Substitutions in a minibinder against an SGNH hydrolase-type esterase

The target was an SGNH hydrolase-type esterase domain-containing protein from Eubacteriales.

Target sequence: MKKRILCFGDSNTWGAVPAEGTRHPDDVRWTGILAAELGNEYQVIEEGYNGRTTVHDDPVENRLSGIAYFEACLDSQSPLDLIILMLGTNDLKARFGVDPYTIAFGFGRYLNAVKTVPMAGNRPEVLLAAPLLIDPSYKDVPLFLDMFGEGAVERSERFAEAYEAFAKENGVHFIDASKYGKASVRDGVHMEAEYHEKLGKAFAEKVKEILG

Starting minibinder, 75 residues: DVLDEIEEVVREAERTRDAEASGFRFWRAIKGLGLSNDEKRYLARLLLYAISSGDSEAAIEAIERAIEEMLRKQS

Structure prediction before any mutation:
């Protein structure tokens, strides 16, 4: 049986092309790079969704939180061996009023779901990924400056420490995606192909460490 | 023309609820109008209104009125 890996994330998992609103092809976006690096012993399940937050329903964008879908997703995609959670960037939108430490605590809802939701097979491992640093160029995109407000770069710099602390406290795996992926200067949020490749390869190495 | 493209983008923004993709299309549509960054931010808020309200027609009316006023001030 193939080892099944759920990639649950936002626009950087969906593969948004910076400043264009289009999607990187399967062989470019990091989930596809991950699948290629892991080979036929693994199945990568893509669950990237543009604008996804951790636990914040968003009436302004008419969007339910990531946690609202995650529980159904666990059942429908089971059995799972590993879940990669890379979220938090959209939580930094100013209207939510939270910082990365508060965002990290929201993953408690995800861990509880992994322990309790009826699903096929054994409970999967969890890899919590700190998302990318926001690049100062986001301020040159009027929608993003309005949505994220001032100080988003500085707030994004706290993701790694907050997420690592949460992962350690809860006994789950951690990776800092910002060491491998970098936001493009075109919009300050999304990755060009080069960084999708680097990030996908880094995730592949981490997955092999976790699952063998 | 520009207004036709704006209307199409706003209707699609409301339908898809993809603020980022719609925002980039919207930005490209208004790019040639010579608007200031503050004016562009204001219009971006109106685009987001289409998504939040579910009423693209109201958002279109507001955007077109704002653009008309902004362009009038240029002359």
């Amino acid at each position: 049986m193939k080892k099944r890996i759920l990639c649950f994330g936002d626009s950087n998992t969906w593969g948004a092309v910076p400043a264009e609103g289009t999607r990187h092809p399967d062989d470019v976006r990091w989930t596809g790079i991950l699948a290629a690096e892991l080979g036929n012993e693994y199945q990568v399940i893509e669950e990237g969704y543009n604008g996804r937050t951790t636990v914040h329903d968003d009436p302004v964008e008419n969007r339910l939180s990531g946690i609202a879908y995650f529980e159904a997703c666990l059942d429908s995609q089971s059995p799972l061996d590993l879940i990669i959670l890379m979220l938090g960037t959209n939580d930094l939108k100013a209207r939510f009023g939270v910082d990365p430490y508060t965002i990290a605590f929201g993953f408690g809802r995800y861990l509880n779901a992994v322990k309790t939701v009826p699903m096929a097979g054994n409970r999967p491992e969890v890899l919590l990924a700190a998302p990318l640093l926001i690049d100062p160029s986001y301020k040159d995109v009027p929608l993003f400056l309005d949505m994220f407000g001032e100080g988003a770069v500085e707030r994004s710099e706290r993701f790694a420490e907050a997420y690592e602390a949460f992962a350690k406290e809860n006994g789950v795996h951690f990776i800092d995606a910002s060491k491998y992926g970098k936001a493009s200067v075109r919009d300050g949020v999304h990755m060009e192909a080069e960084y999708h490749e680097k990030l996908g390869k880094a995730f592949a190495e981490k997955v092999k460490e976790i699952l063998g | 023309d520009v207004l036709d493209e704006i209307e199409e983008v706003v209707r699609e923004a409301e339908r898809t609820r993809d603020a980022e993709a719609s925002g980039f299309r919207f930005w490209r549509a208004i790019k040639g109008l010579g608007l200031s960054n503050d004016e562009k931010r204001y219009l971006a808020r109106l685009l987001l209104y289409a998504i939040s309200s579910g009423d693209s027609e109201a958002a279109i009316e507001a955007i077109e009125r704002a653009i008309e006023e902004m362009l009038r001030k240029q002359s």

All structures were modelled and all binding effects predicted from those interfaces, so nothing here was measured.

When A21V and R28A were introduced together into the starting design, the first incumbent, predicted binding weakened. In the binder's second helix, Ala21 had rested against target Gly21, and Arg28 had hydrogen-bonded to the backbone of target Ala19. The variant could not be placed reliably on the target, and neither substitution could be blamed alone. Both were dropped.

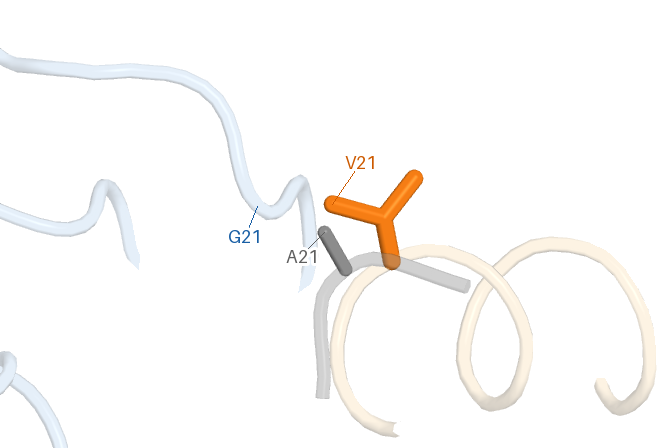
A21V beside target Gly21, with the old side chain gray, the new one orange and the target blue. Dashes in these pictures mark polar contacts in a single prediction; some don't hold up in repeat predictions, and the text doesn't count them.

With R17K in the sequence, computed affinity was about the same. The binder's loop residue Arg17 had lain against target Asn62 and made a backbone hydrogen bond to Arg63, whereas lysine only grazed these and Glu61. The thinner contacts did not explain the level result, and arginine stayed.

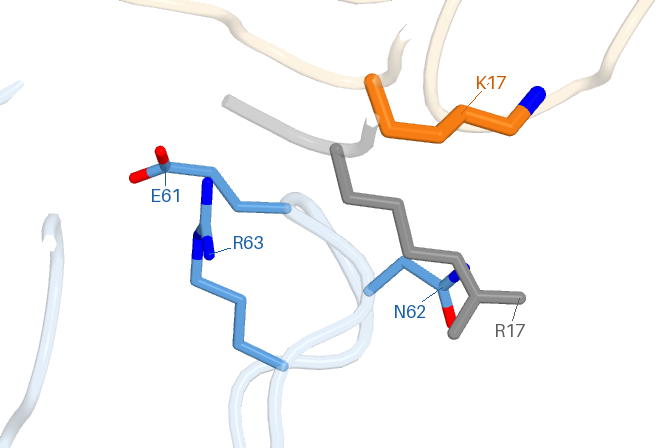
R17K near target Glu61, Asn62 and Arg63.

The L48D variant's predicted affinity sank far below the incumbent's. Leu48, in the binder's third helix, had nestled against target Val60 and Met147, and with aspartate no convincing bound arrangement emerged. Taking a carboxylate out of water to face these nonpolar side chains was probably too costly.

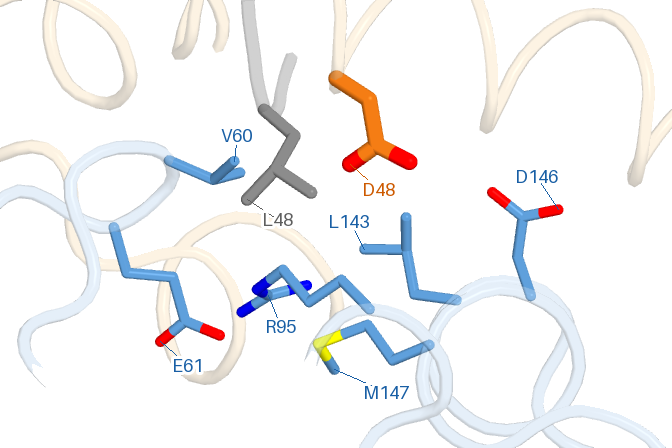
L48D with target Val60, Leu143 and Met147 among its neighbours.

Against the target, the A44I variant was predicted to perform on par with the incumbent. Alanine and isoleucine at this third-helix position both met target Leu143, while binder Arg41 lost its contact with target Pro142. There seemed to be room for the larger side chain but no net benefit, so the starting design stood.

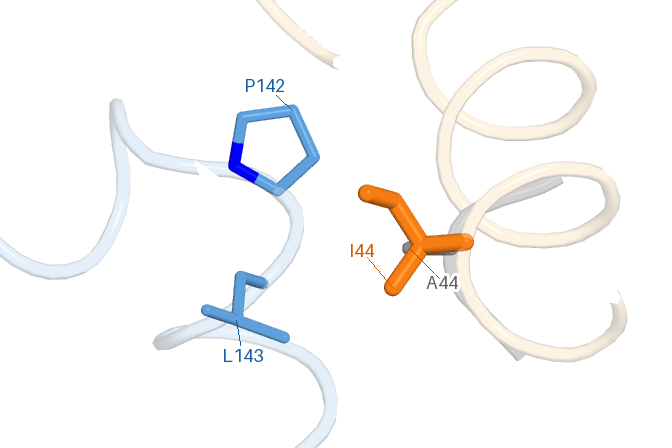
A44I beside target Pro142 and Leu143.

In silico, the affinity of the variant carrying E20D and F24H declined relative to the incumbent. In the second helix, binder Glu20 had touched target Phe144 and hydrogen-bonded to His190, while binder Phe24 had sat among target Ala19, Glu20, Val141, Phe144 and Asp187. The variant gave no trustworthy complex. A shorter acid, a more polar ring, or both could have been responsible.

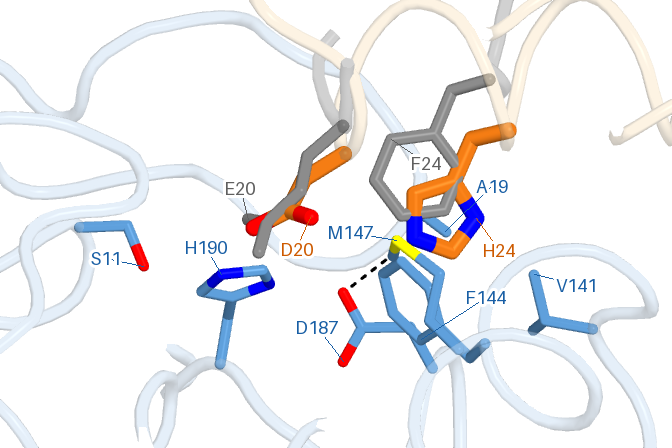
E20D and F24H amid target Ala19, Val141, Phe144, Asp187 and His190.

When E20L was introduced, predicted binding improved, and this variant became the incumbent. Leucine gave up the glutamate's hydrogen bond to target His190 and instead fitted against Asn50, Phe144 and His190. The gain came despite a lost salt bridge between binder Arg41 and target Asp146, suggesting that this partly aromatic site preferred a medium-sized hydrophobic group to a charge.

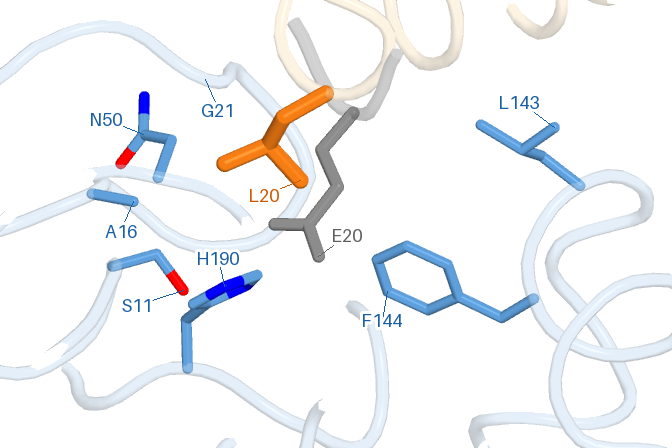
E20L facing target Asn50, Phe144 and His190.

Once L20K was in the sequence, expected affinity was lower. Lysine reached the same target residues as leucine, Asn50, Phe144 and His190, so the contacts alone did not account for the drop. Its methylenes could presumably mimic leucine, but at the price of partly burying a charged amine. Leucine was kept.

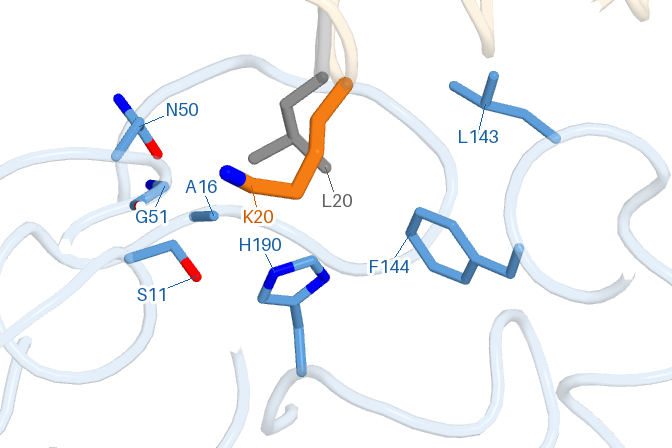
L20K with target Asn50, Phe144 and His190 nearby.

With A21L and A44I together, predicted affinity rose above the incumbent's, and both were carried forward. Binder Leu21 only brushed target Glu20 and Gly21, as alanine had, and now Thr22 as well. Binder Ile44 extended the contact from target Leu143 to Pro142, although binder Leu48 lost touch with Leu143. A44I alone had been neutral, but that was before E20L, so the credit in this step could not be divided.

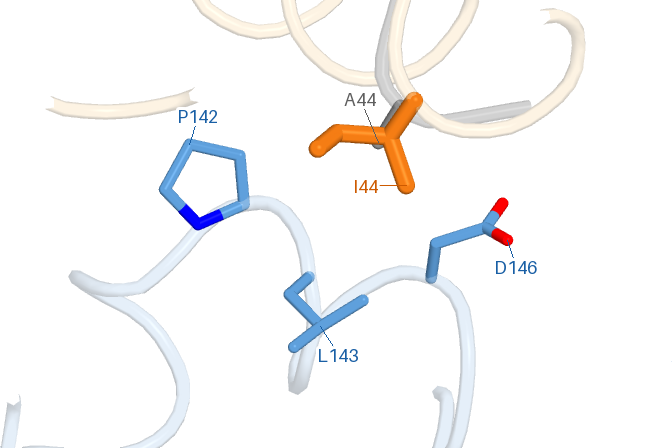
A44I near target Pro142, Leu143 and Asp146.

The L20F variant performed far worse than the incumbent in the predictions. The ring retained leucine's contacts in this background, with target Gly21, Phe144 and His190, and added Ala16 and Asn50. Elsewhere, however, binder Ile51 lost its backbone hydrogen bond to target Asn62, and binder Ser52 came away from target Val60. The extra bulk may have levered the third helix out of position.

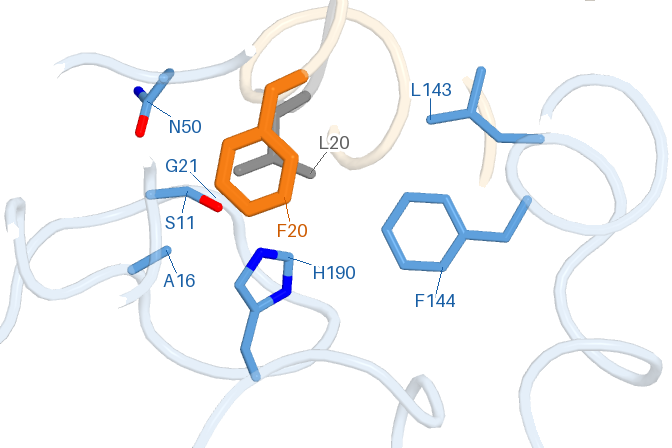
L20F among target Ala16, Gly21, Asn50, Phe144 and His190.

In silico, the N37M variant's affinity improved greatly, making it the incumbent. Asn37, in the binder's third helix, had made no lasting contact, whereas methionine lay against target Asp140, Pro142 and Leu145. Its flexible, nonpolar side chain probably covered an unused patch, extending the interface without disturbing the rest.

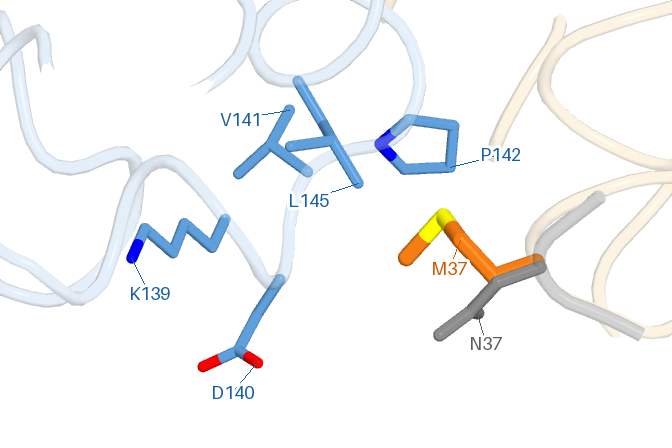
N37M beside target Asp140, Pro142 and Leu145.

When I51K was introduced into that design, modelled binding weakened sharply. Ile51 of the third helix had leaned on target Glu61 and made a backbone hydrogen bond to Asn62. Lysine found no stable partner, despite the nearby acid, and binder Arg17 and Ala19 also lost their hold on the same target loop. The isoleucine's packing apparently helped seat this whole edge of the interface.

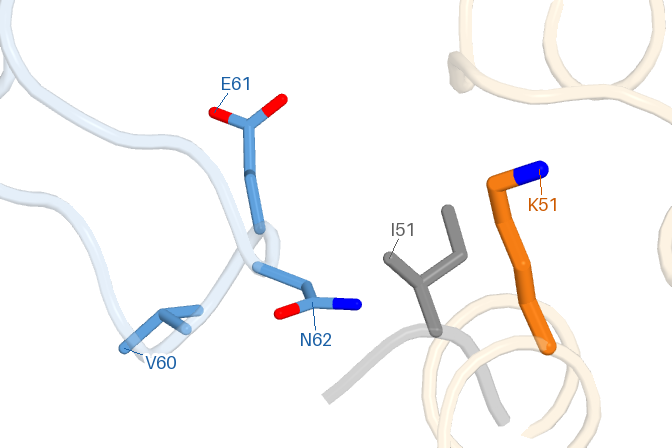
I51K near target Val60, Glu61 and Asn62.

Once L20D was in place, computed affinity was lower than the incumbent's. Aspartate kept the contact with target Phe144, lost those with Asn50 and His190, and brought its negative charge close to target Glu61. Poorer filling of the site and charge repulsion were both plausible costs.

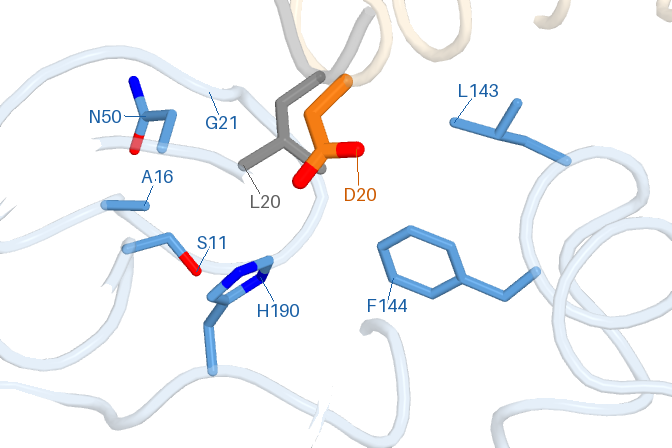
L20D facing target Asn50, Phe144 and His190.

With D18L and I44F, predicted affinity fell below the incumbent's. The binder's loop residue Asp18 had only skimmed target Asn50 and Arg63, and leucine skimmed Arg63 alone. Binder Phe44 met target Pro142 and Leu143 just as isoleucine had, while binder Phe24 lost target Gly21. These small shifts offered no clear explanation, and neither substitution was retained.

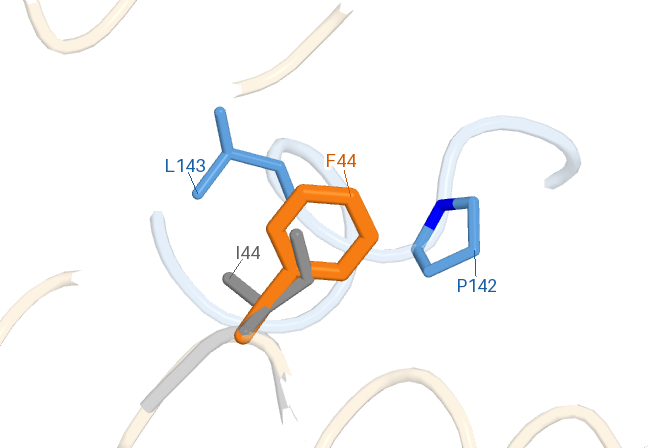
I44F beside target Pro142 and Leu143.

Against the target, the M37W variant was predicted to perform far worse than the incumbent. Tryptophan kept methionine's partners and added target Val141. Yet binder Arg28 lost its hydrogen bond to target Ala19, and binder Lys40 and Arg41 parted from target Pro142 and Leu145, respectively. The rigid indole probably displaced its neighbours where methionine could adapt to them.

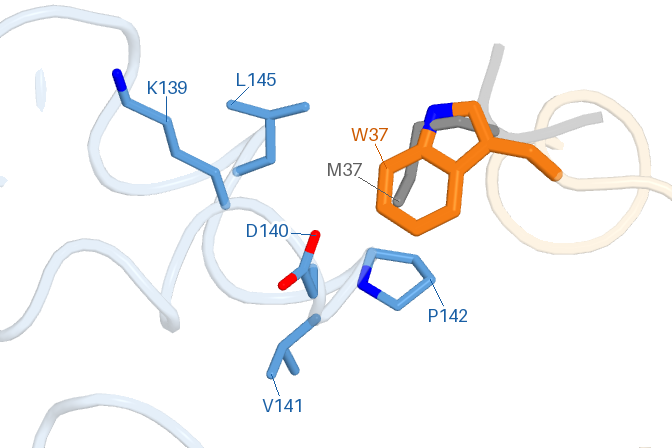
M37W with target Asp140, Val141, Pro142 and Leu145.

In silico, affinity declined steeply with G23M and R45H. Gly23 of the binder's second helix had scarcely reached target Leu143, and methionine pressed against both Leu143 and Phe144. In the third helix, histidine gave up Arg45's salt bridge to target Asp146. Binder Leu20 also lost target Phe144, and binder Arg28 lost its hydrogen bond. Crowding, the missing charge pair, or both may have mattered, and the incumbent stood.

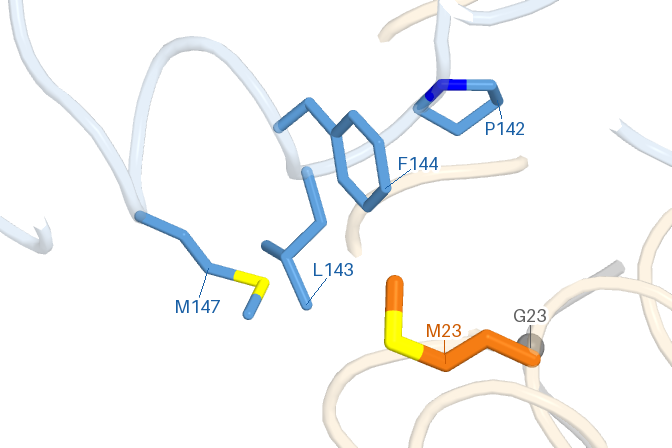
G23M near target Pro142, Leu143, Phe144 and Met147.

When L20E and W27L were introduced into the incumbent, predicted binding weakened. Binder Glu20 regained its hydrogen bond to target His190 but lacked leucine's packing against that residue and Asn50. In the same helix, Trp27 had covered target Val141 and Pro142, while leucine reached only Pro142. Reversing E20L was a likely cost, but the effect of W27L was not isolated.

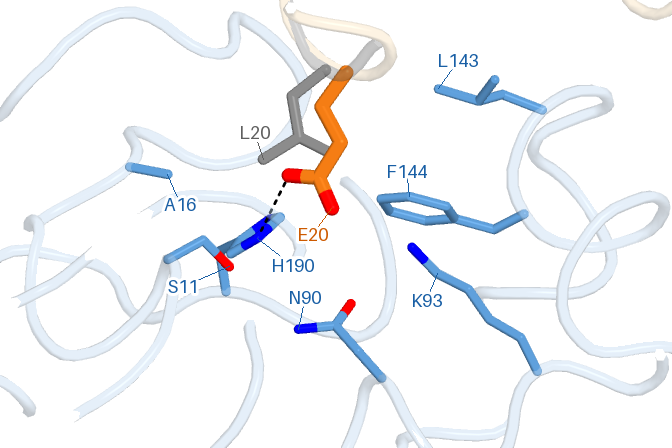
L20E beside target Leu143, Phe144 and His190.

Once R17T and R45H were in the sequence, expected affinity was lower, and neither was kept. Binder Thr17 preserved the contact with target Asn62 and the backbone hydrogen bond to Arg63. Binder His45 still touched target Asp146, but with a hydrogen bond in place of the salt bridge. Losing that charge pair was a plausible cause, although R45H was never tried alone.

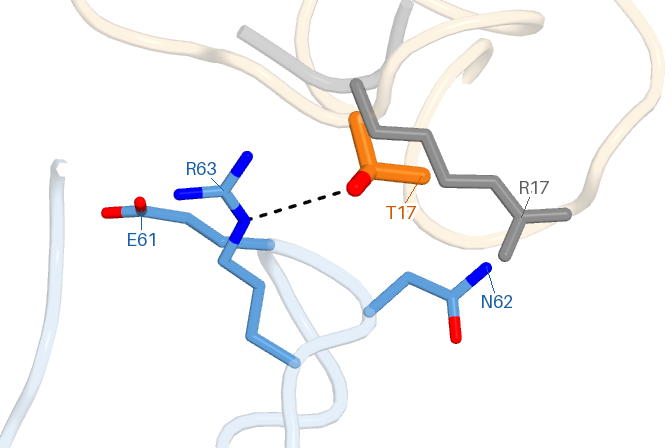
R17T alongside target Glu61, Asn62 and Arg63.

The best design overall carried E20L, A21L, N37M and A44I. It had a confidently modelled interface and was predicted to bind far better than the start.

Final sequence: DVLDEIEEVVREAERTRDALLSGFRFWRAIKGLGLSMDEKRYLIRLLLYAISSGDSEAAIEAIERAIEEMLRKQS

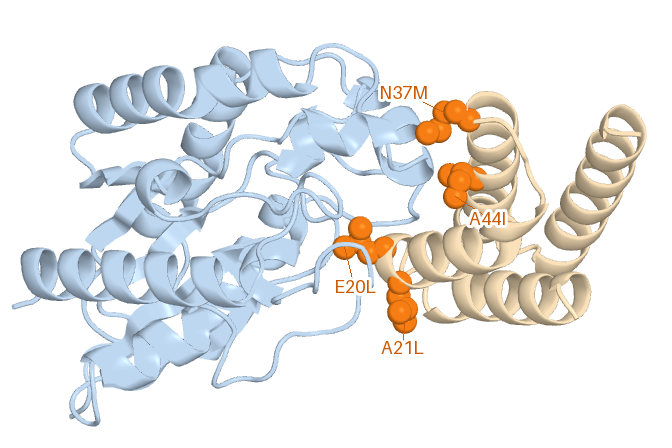
The whole final complex, with the target pale blue, the binder pale orange and the side chains that differ from the start as orange spheres.

Taken together, the predictions favor medium-sized nonpolar side chains against the target's stretch from Asp140 to Met147. The clearest cases are binder Leu20 against target Phe144 and His190, binder Met37 against target Pro142 and Leu145, and, toward the target's Val60 to Asn62 loop, binder Leu48 and Ile51. Leu21 and Ile44 in the binder are favored as a pair.

Less certainly, because they were changed only alongside other residues, the predictions favor keeping the binder's aromatic Phe24 and Trp27, a small residue at position 23, Arg28 for the backbone of target Ala19, and Arg45 opposite target Asp146. Binder position 17 tolerates lysine. The predictions argue against either charge at binder position 20, aspartate at 48, lysine at 51, and large aromatic rings at 20 or 37, which gained local contacts while losing others across the interface.